# Nanobody substitutions against a translation elongation factor-like protein

Our target was a translation elongation factor-like protein.

Target sequence: MAGDITHYFPKVKAAVFKCRVPLAIGDAVWVKGRNTDFRQTVGSMQIDRRPIERAVKGQEIGLEVFKDVHEGDGIYLAKT

Starting nanobody, numbered sequentially along the chain: EVQLVESGGGLVQAGGSLRLSCVASGIILSDSELAWYRQPPGNERDWVATIYSDRLLYADSVKGRFTVSRDNAKNTLYLQMNSLEPEDTATYYCWDIDNDIWGQGTLVTVSS

This is the structural model for those sequences.
């Protein structure tokens, strides 16, 4: 499990969570919740509105999501 | 049943170009998230590019040199590779992320 979504900004499609594992641009992730089930490439991440290319365990980040998500949805590394 | 078949690999000199094809069946390609990955000899698969709807994402190592496009009439995804370097030597795969289906791969060898 890479994180749990704690907040979602729908205008910019940014999902906020604290990383439980490292993440990098190009990783594949699975977003799963009650009404959410999709995979995507990690294409954009930010901390304090600054783009980053890598996140480490413990960092709170904003991830650009391809589809709308909800607070409480899980983010998982997808197998490549 | 979803099936992906890559082609167009081969031997090319550094600085050269190749266009890879990925022919899809069992899906409508324009509705799917598809990616190009590559596996250098003796290494793990590395992400190259992703297409979802009209969004295009590229790894930093290939930006400006590689271009993803598609031909919906042929249900085919392309990877145009320009200014090839020996470090681009790899087996190239297309991946249907939604269905978790990989093609068999096509080998690209770039010589100096």
């Amino acid at each position: 499990m890479a994180g749990d979504i704690t907040h979602y900004f729908p205008k910019v499609k940014a999902a906020v969570f604290k990383c439980r594992v490292p993440l990098a641009i190009g990783d594949a992730v699975w977003v799963k919740g009650r009404n959410t089930d999709f995979r995507q490439t990690v294409g954009s991440m930010q901390i304090d509105r600054r783009p980053i290319e890598r996140a480490v365990k413990g960092q709170e980040i904003g991830l650009e999501v391809f589809k709308d998500v909800h607070e409480g949805d899980g983010i998982y590394l997808a197998k490549t | 049943e979803v099936q992906l078949v890559e082609s167009g690999g081969g031997l090319v000199q550094a600085g050269g170009s190749l266009r890879l094809s990925c022919v899809a069946s069992g899906i409508i390609l324009s509705d799917s998230e598809l990616a190009w990955y590559r596996q250098p000899p003796g290494n793990e698969r590395d992400w190259v590019a992703t297409i979802y709807s009209d969004r295009l994402l590229y790894a930093d190592s290939v930006k400006g040199r590689f271009t993803v496009s598609r031909d919906n009439a042929k249900n085919t995804l392309y990877l145009q590779m320009n200014s090839l370097e020996p470090e681009d030597t790899a087996t190239y795969y297309c991946w249907d992320i939604d269905n978790d289906i990989w093609g068999q791969g096509t080998l690209v060898t770039v010589s100096s």

Every structure and effect on binding here was predicted by a computer model, not measured.

## Trial 1

We began with Y52→W in CDR2, where the tyrosine rested against the target's F66. Computed binding fell sharply. The model could not place the variant reliably, and the contacts left the loss unexplained.

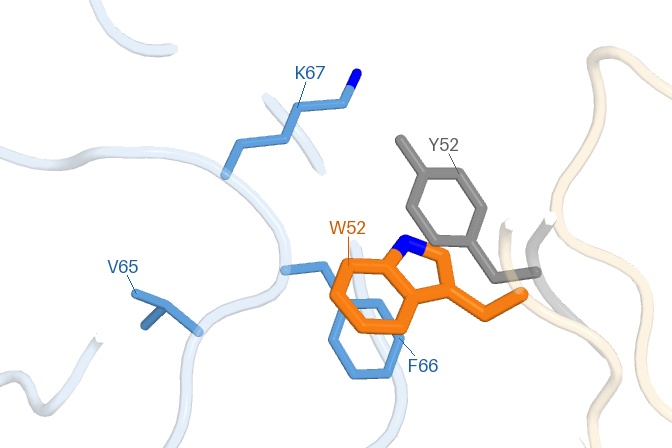
Y52→W overlaid on the parent's pose, with the old side chain gray, the new one orange and target V65, F66 and K67 blue. Only one of the repeated predictions is pictured each time, with dashes for its possible hydrogen bonds; a bond that most other predictions lack is treated as absent in the text.

## Trial 2

Next came L57→Y, at a CDR2 leucine lying against target T41, G43 and F66. The calculation strongly disfavored it. No dependable pose emerged; perhaps the rigid ring needed more room than leucine.

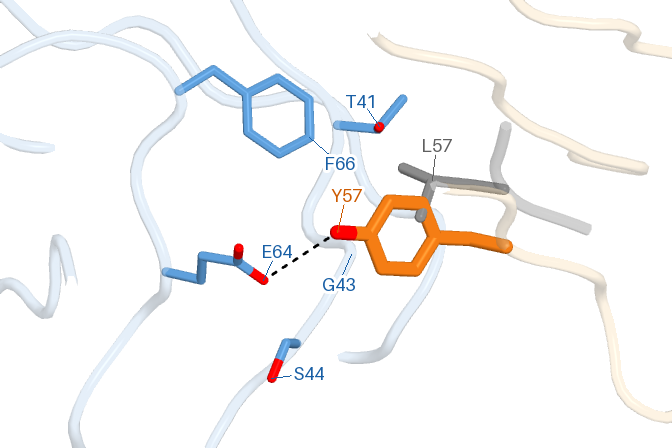
L57→Y beside target T41, G43, S44, E64 and F66.

## Trial 3

R55→T replaced a CDR2 arginine that only grazed the target's F66. This was a far poorer predicted binder. Its placement was uncertain, and so faint a contact hardly explained the drop.

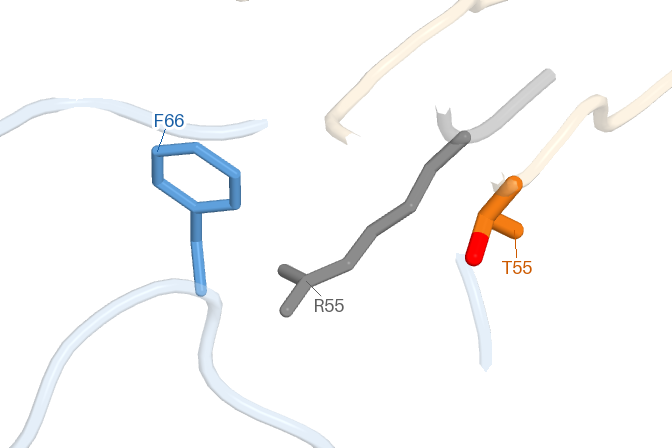
R55→T beside target F66.

## Trial 4

R55→G removed that same side chain, with its light touch on target F66. Computed binding went down steeply, again without a trustworthy pose. Arginine's length or charge may have mattered more than its contacts suggested.

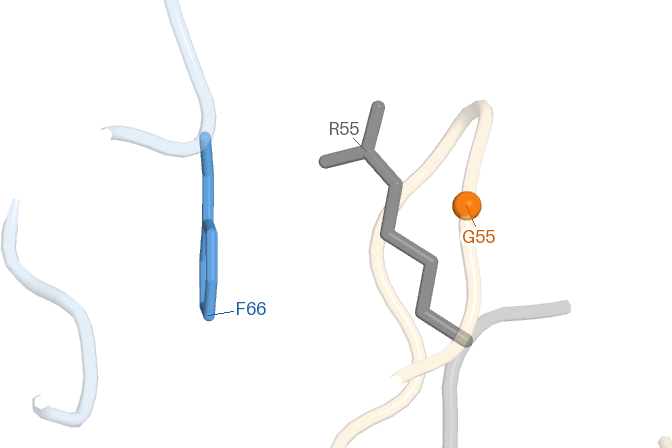
R55→G with target F66.

## Trial 5

In CDR1, E33→Q changed a glutamate that leaned on target Q40 and F66 and hydrogen-bonded to T41, including its backbone. The substitution was expected to enhance affinity, and this design became the parent.

Glutamine kept those contacts and added a hydrogen bond to the target's R39 backbone, although binder W47 lost touch with T41. An amide can donate hydrogen bonds where a carboxylate only accepts them, which probably suited this strand.

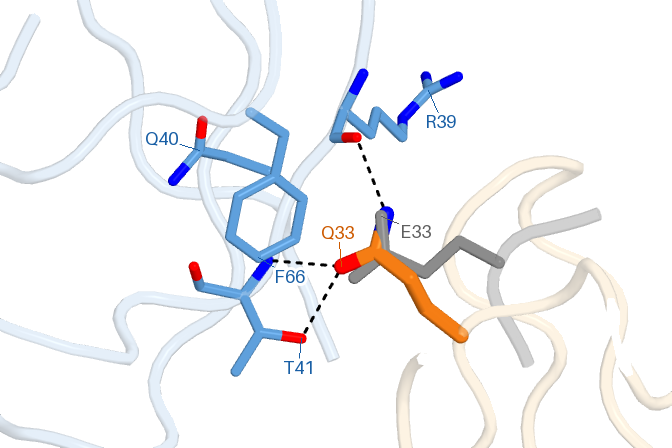
E33→Q among target R39, Q40, T41 and F66.

## Trial 6

We returned to CDR2 with Y52→D, where tyrosine now met target T41 and F66. Predicted affinity dropped heavily. No reliable pose was found; a small, charged side chain presumably made a poor partner for F66's ring.

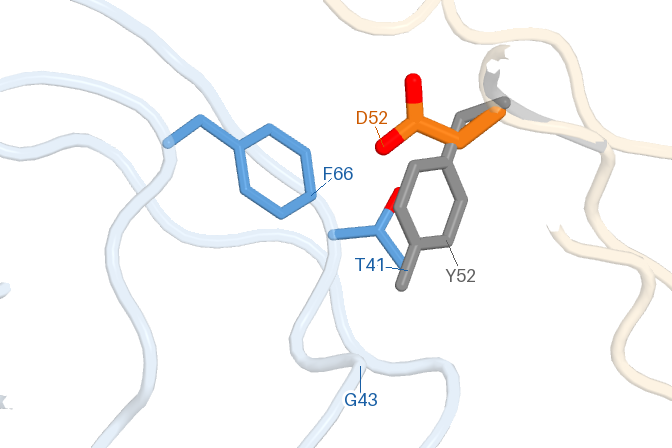
Y52→D overlaid on the parent's pose, near target T41, G43 and F66.

## Trial 7

W95→T altered a CDR3 tryptophan nestled against target A28 and T80. The result was a much poorer predicted binder, with no settled orientation. Threonine was probably too small to cover the same surface.

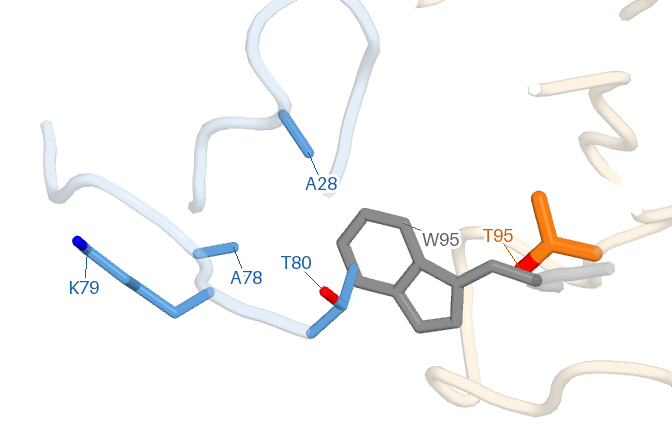
W95→T near target A28, A78, K79 and T80.

## Trial 8

L57→R revisited the CDR2 leucine, which in this parent touched the target's I25. It was expected to reduce affinity greatly. The pose was doubtful, and together with the tyrosine result, this suggested a preference for a compact nonpolar side chain.

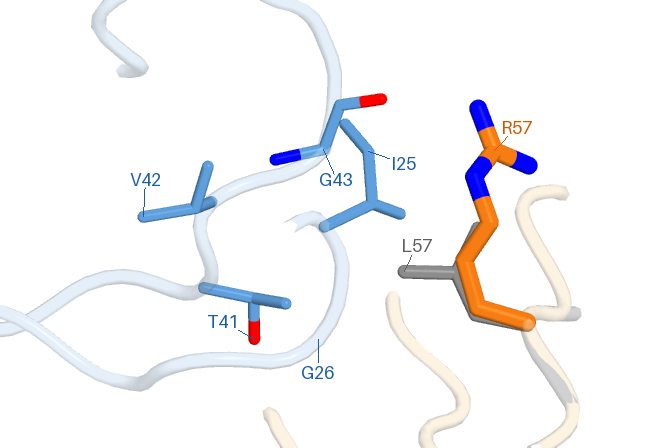
L57→R overlaid on the parent's pose, near target I25, G26, T41 and G43.

## Trial 9

Then came R55→L. By now, this arginine formed a salt bridge with target E64 and a hydrogen bond to the G43 backbone. Computed binding went down, and the parent stayed.

Leucine settled against target F66 but could make neither polar interaction. All the replacements tried here had removed a long, positive side chain, apparently the better match for this acidic spot.

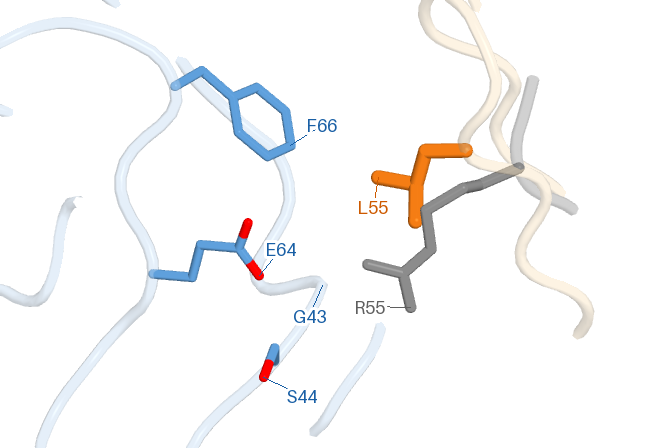
R55→L beside target G43, S44, E64 and F66.

## Trial 10

We now had a combination, T50→G/D98→M/D100→N. The CDR2 threonine sat against target T41, while both CDR3 aspartates skimmed R39. The calculation came out heavily against it. No convincing pose resulted; losing the threonine's contact may have hurt, but no substitution could be singled out.

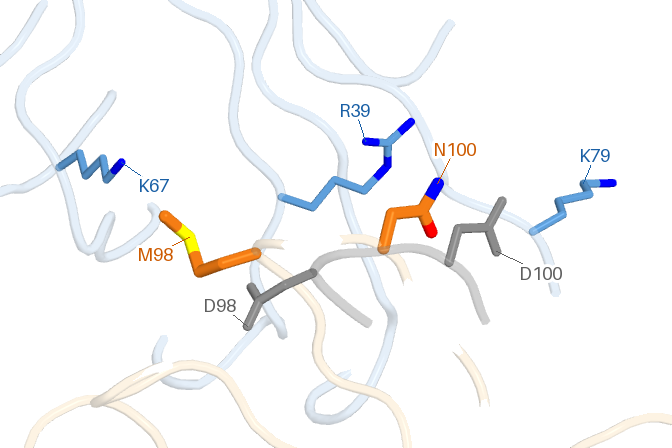
D98→M/D100→N near target R39, K67 and K79.

## Trial 11

The next combination was Y52→W/I97→L/D100→N. The tyrosine contacted target T41 and F66; in CDR3, the isoleucine brushed A28, R39 and T41, and the aspartate brushed R39. Computed binding went up, and all three substitutions were carried forward.

W52 lay against target F66, L97 against R39 and Q40, and N100 against R39. Binder W47 regained target T41, and binder R45 hydrogen-bonded to the T80 backbone. Closer CDR3 packing may have helped, though the credit could not be divided. Remember that W52 alone had fared badly in the starting design, so its effect seemed to depend on its surroundings.

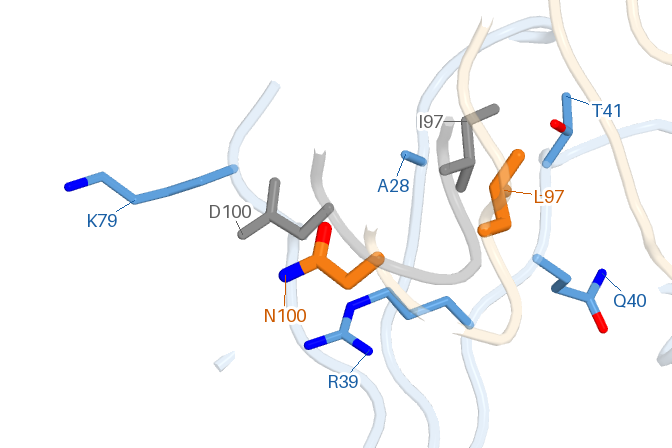
I97→L/D100→N among target A28, R39, Q40, T41 and K79.

## Trial 12

D98→V replaced a CDR3 aspartate in marginal contact with the target's R39. It gave a better predicted binder, which became the parent.

Valine pressed against target F66, a plausible nonpolar match, and binder W52 extended its contacts to G43, E64 and V65. Binder D60 also no longer sat near the similarly charged target E53. These changes apparently outweighed losing Q33's bond to the target's R39 backbone and L57's contact with target G43.

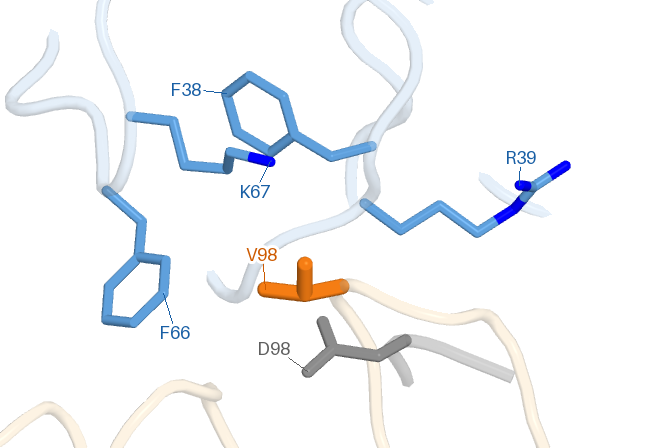
D98→V near target F38, R39, F66 and K67.

## Trial 13

Here we had Q33→S/S53→T/N100→F. The glutamine hydrogen-bonded to target T41 and touched Q40 and F66, the CDR2 serine grazed F66, and the asparagine met R39. This set was expected to reduce affinity severely. The complex was poorly defined; serine may have been too short to replace glutamine, though its effect was not isolated.

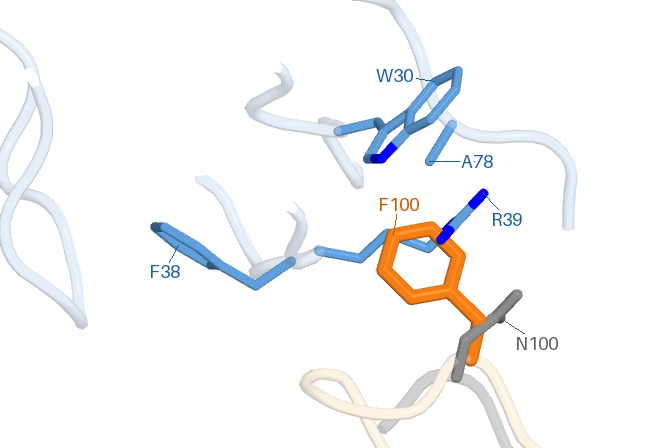
N100→F overlaid on the parent's pose, near target W30, F38, R39 and A78.

## Trial 14

In D31→Y/T50→I/S53→G, the CDR1 aspartate and CDR2 serine had only glancing contact with target F66, while the threonine both touched and hydrogen-bonded to T41. The calculation strongly disfavored the set. No secure pose appeared, and isoleucine's lack of a hydroxyl was one possible cause.

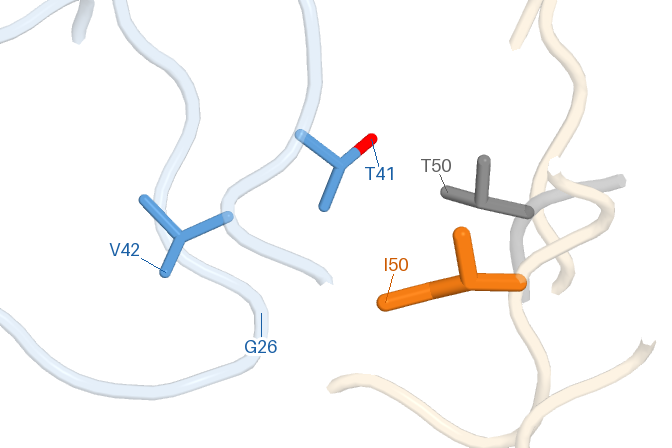
T50→I beside target G26, T41 and V42.

## Trial 15

D31→F/T50→G/V98→I changed the aspartate at the edge of target F66, the threonine bonded to T41, and the valine resting on F66. Computed binding plunged, and the placement was unreliable. Every variant lacking T50 had fared badly, which suggested it mattered, although it was never changed alone.

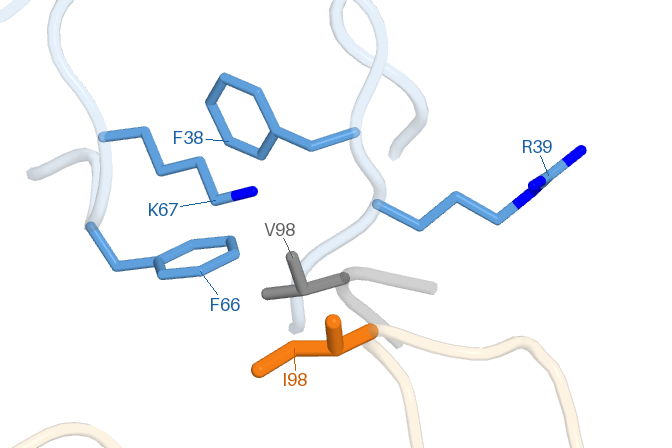
V98→I near target F38, R39, F66 and K67.

## Trial 16

S32→R lengthened a CDR1 serine that scarcely reached the target's F66. The variant was a much poorer predicted binder. Arginine found no consistent partner on the target, and binder W95 lost contact with target R39. The added bulk may have unsettled the neighboring loops.

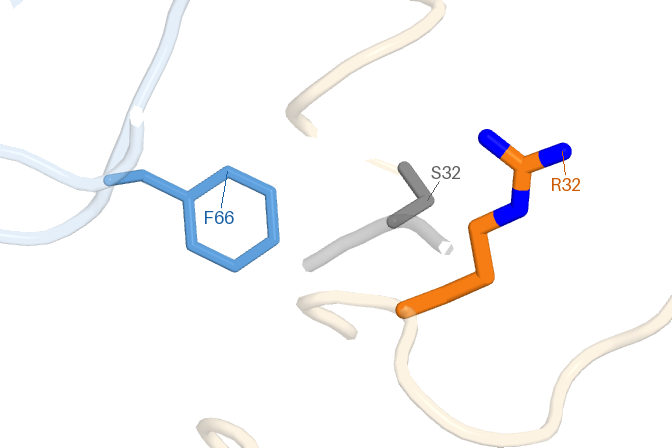
S32→R beside target F66.

## The design and its target

The best design came from trial 12 and carried E33→Q/Y52→W/I97→L/D98→V/D100→N. It was a far better predicted binder than the start, with a confidently modelled interface.

Final sequence: EVQLVESGGGLVQAGGSLRLSCVASGIILSDSQLAWYRQPPGNERDWVATIWSDRLLYADSVKGRFTVSRDNAKNTLYLQMNSLEPEDTATYYCWDLVNNIWGQGTLVTVSS

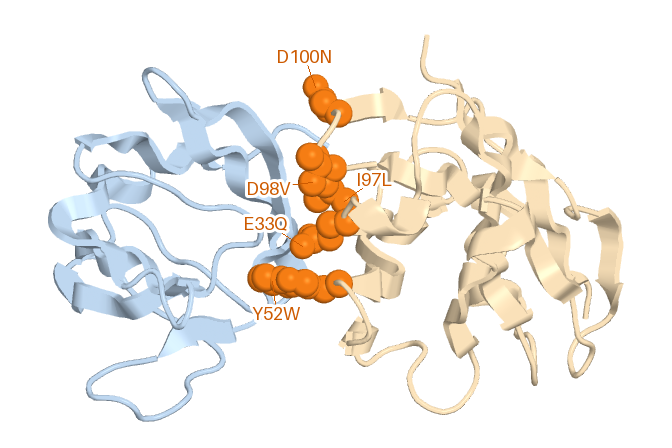
The final complex, with the target pale blue, the binder pale orange and side chains differing from the start as orange spheres.

So what did this target want? Along its R39–T41 strand, the predictions favored neutral hydrogen-bonding partners: glutamine at binder position 33 and probably threonine at 50, both engaging T41. Binder L97 added packing and a backbone hydrogen bond to R39, with N100 alongside, though neither was tested alone.

Around target F66, they favored nonpolar cover from valine at 98 and an aromatic at 52, with tryptophan suiting only the later design. Target E64 called for arginine at 55. Target A28 and T80 called for a large ring at 95, while framework Y37 and W102 also met T80, and W47 covered G26 and T41.

The predictions argued against shrinking W95, replacing R55, or putting aspartate at 52, tyrosine or arginine at 57, or arginine at 32. Even positions that hardly touched the target were not necessarily free to change.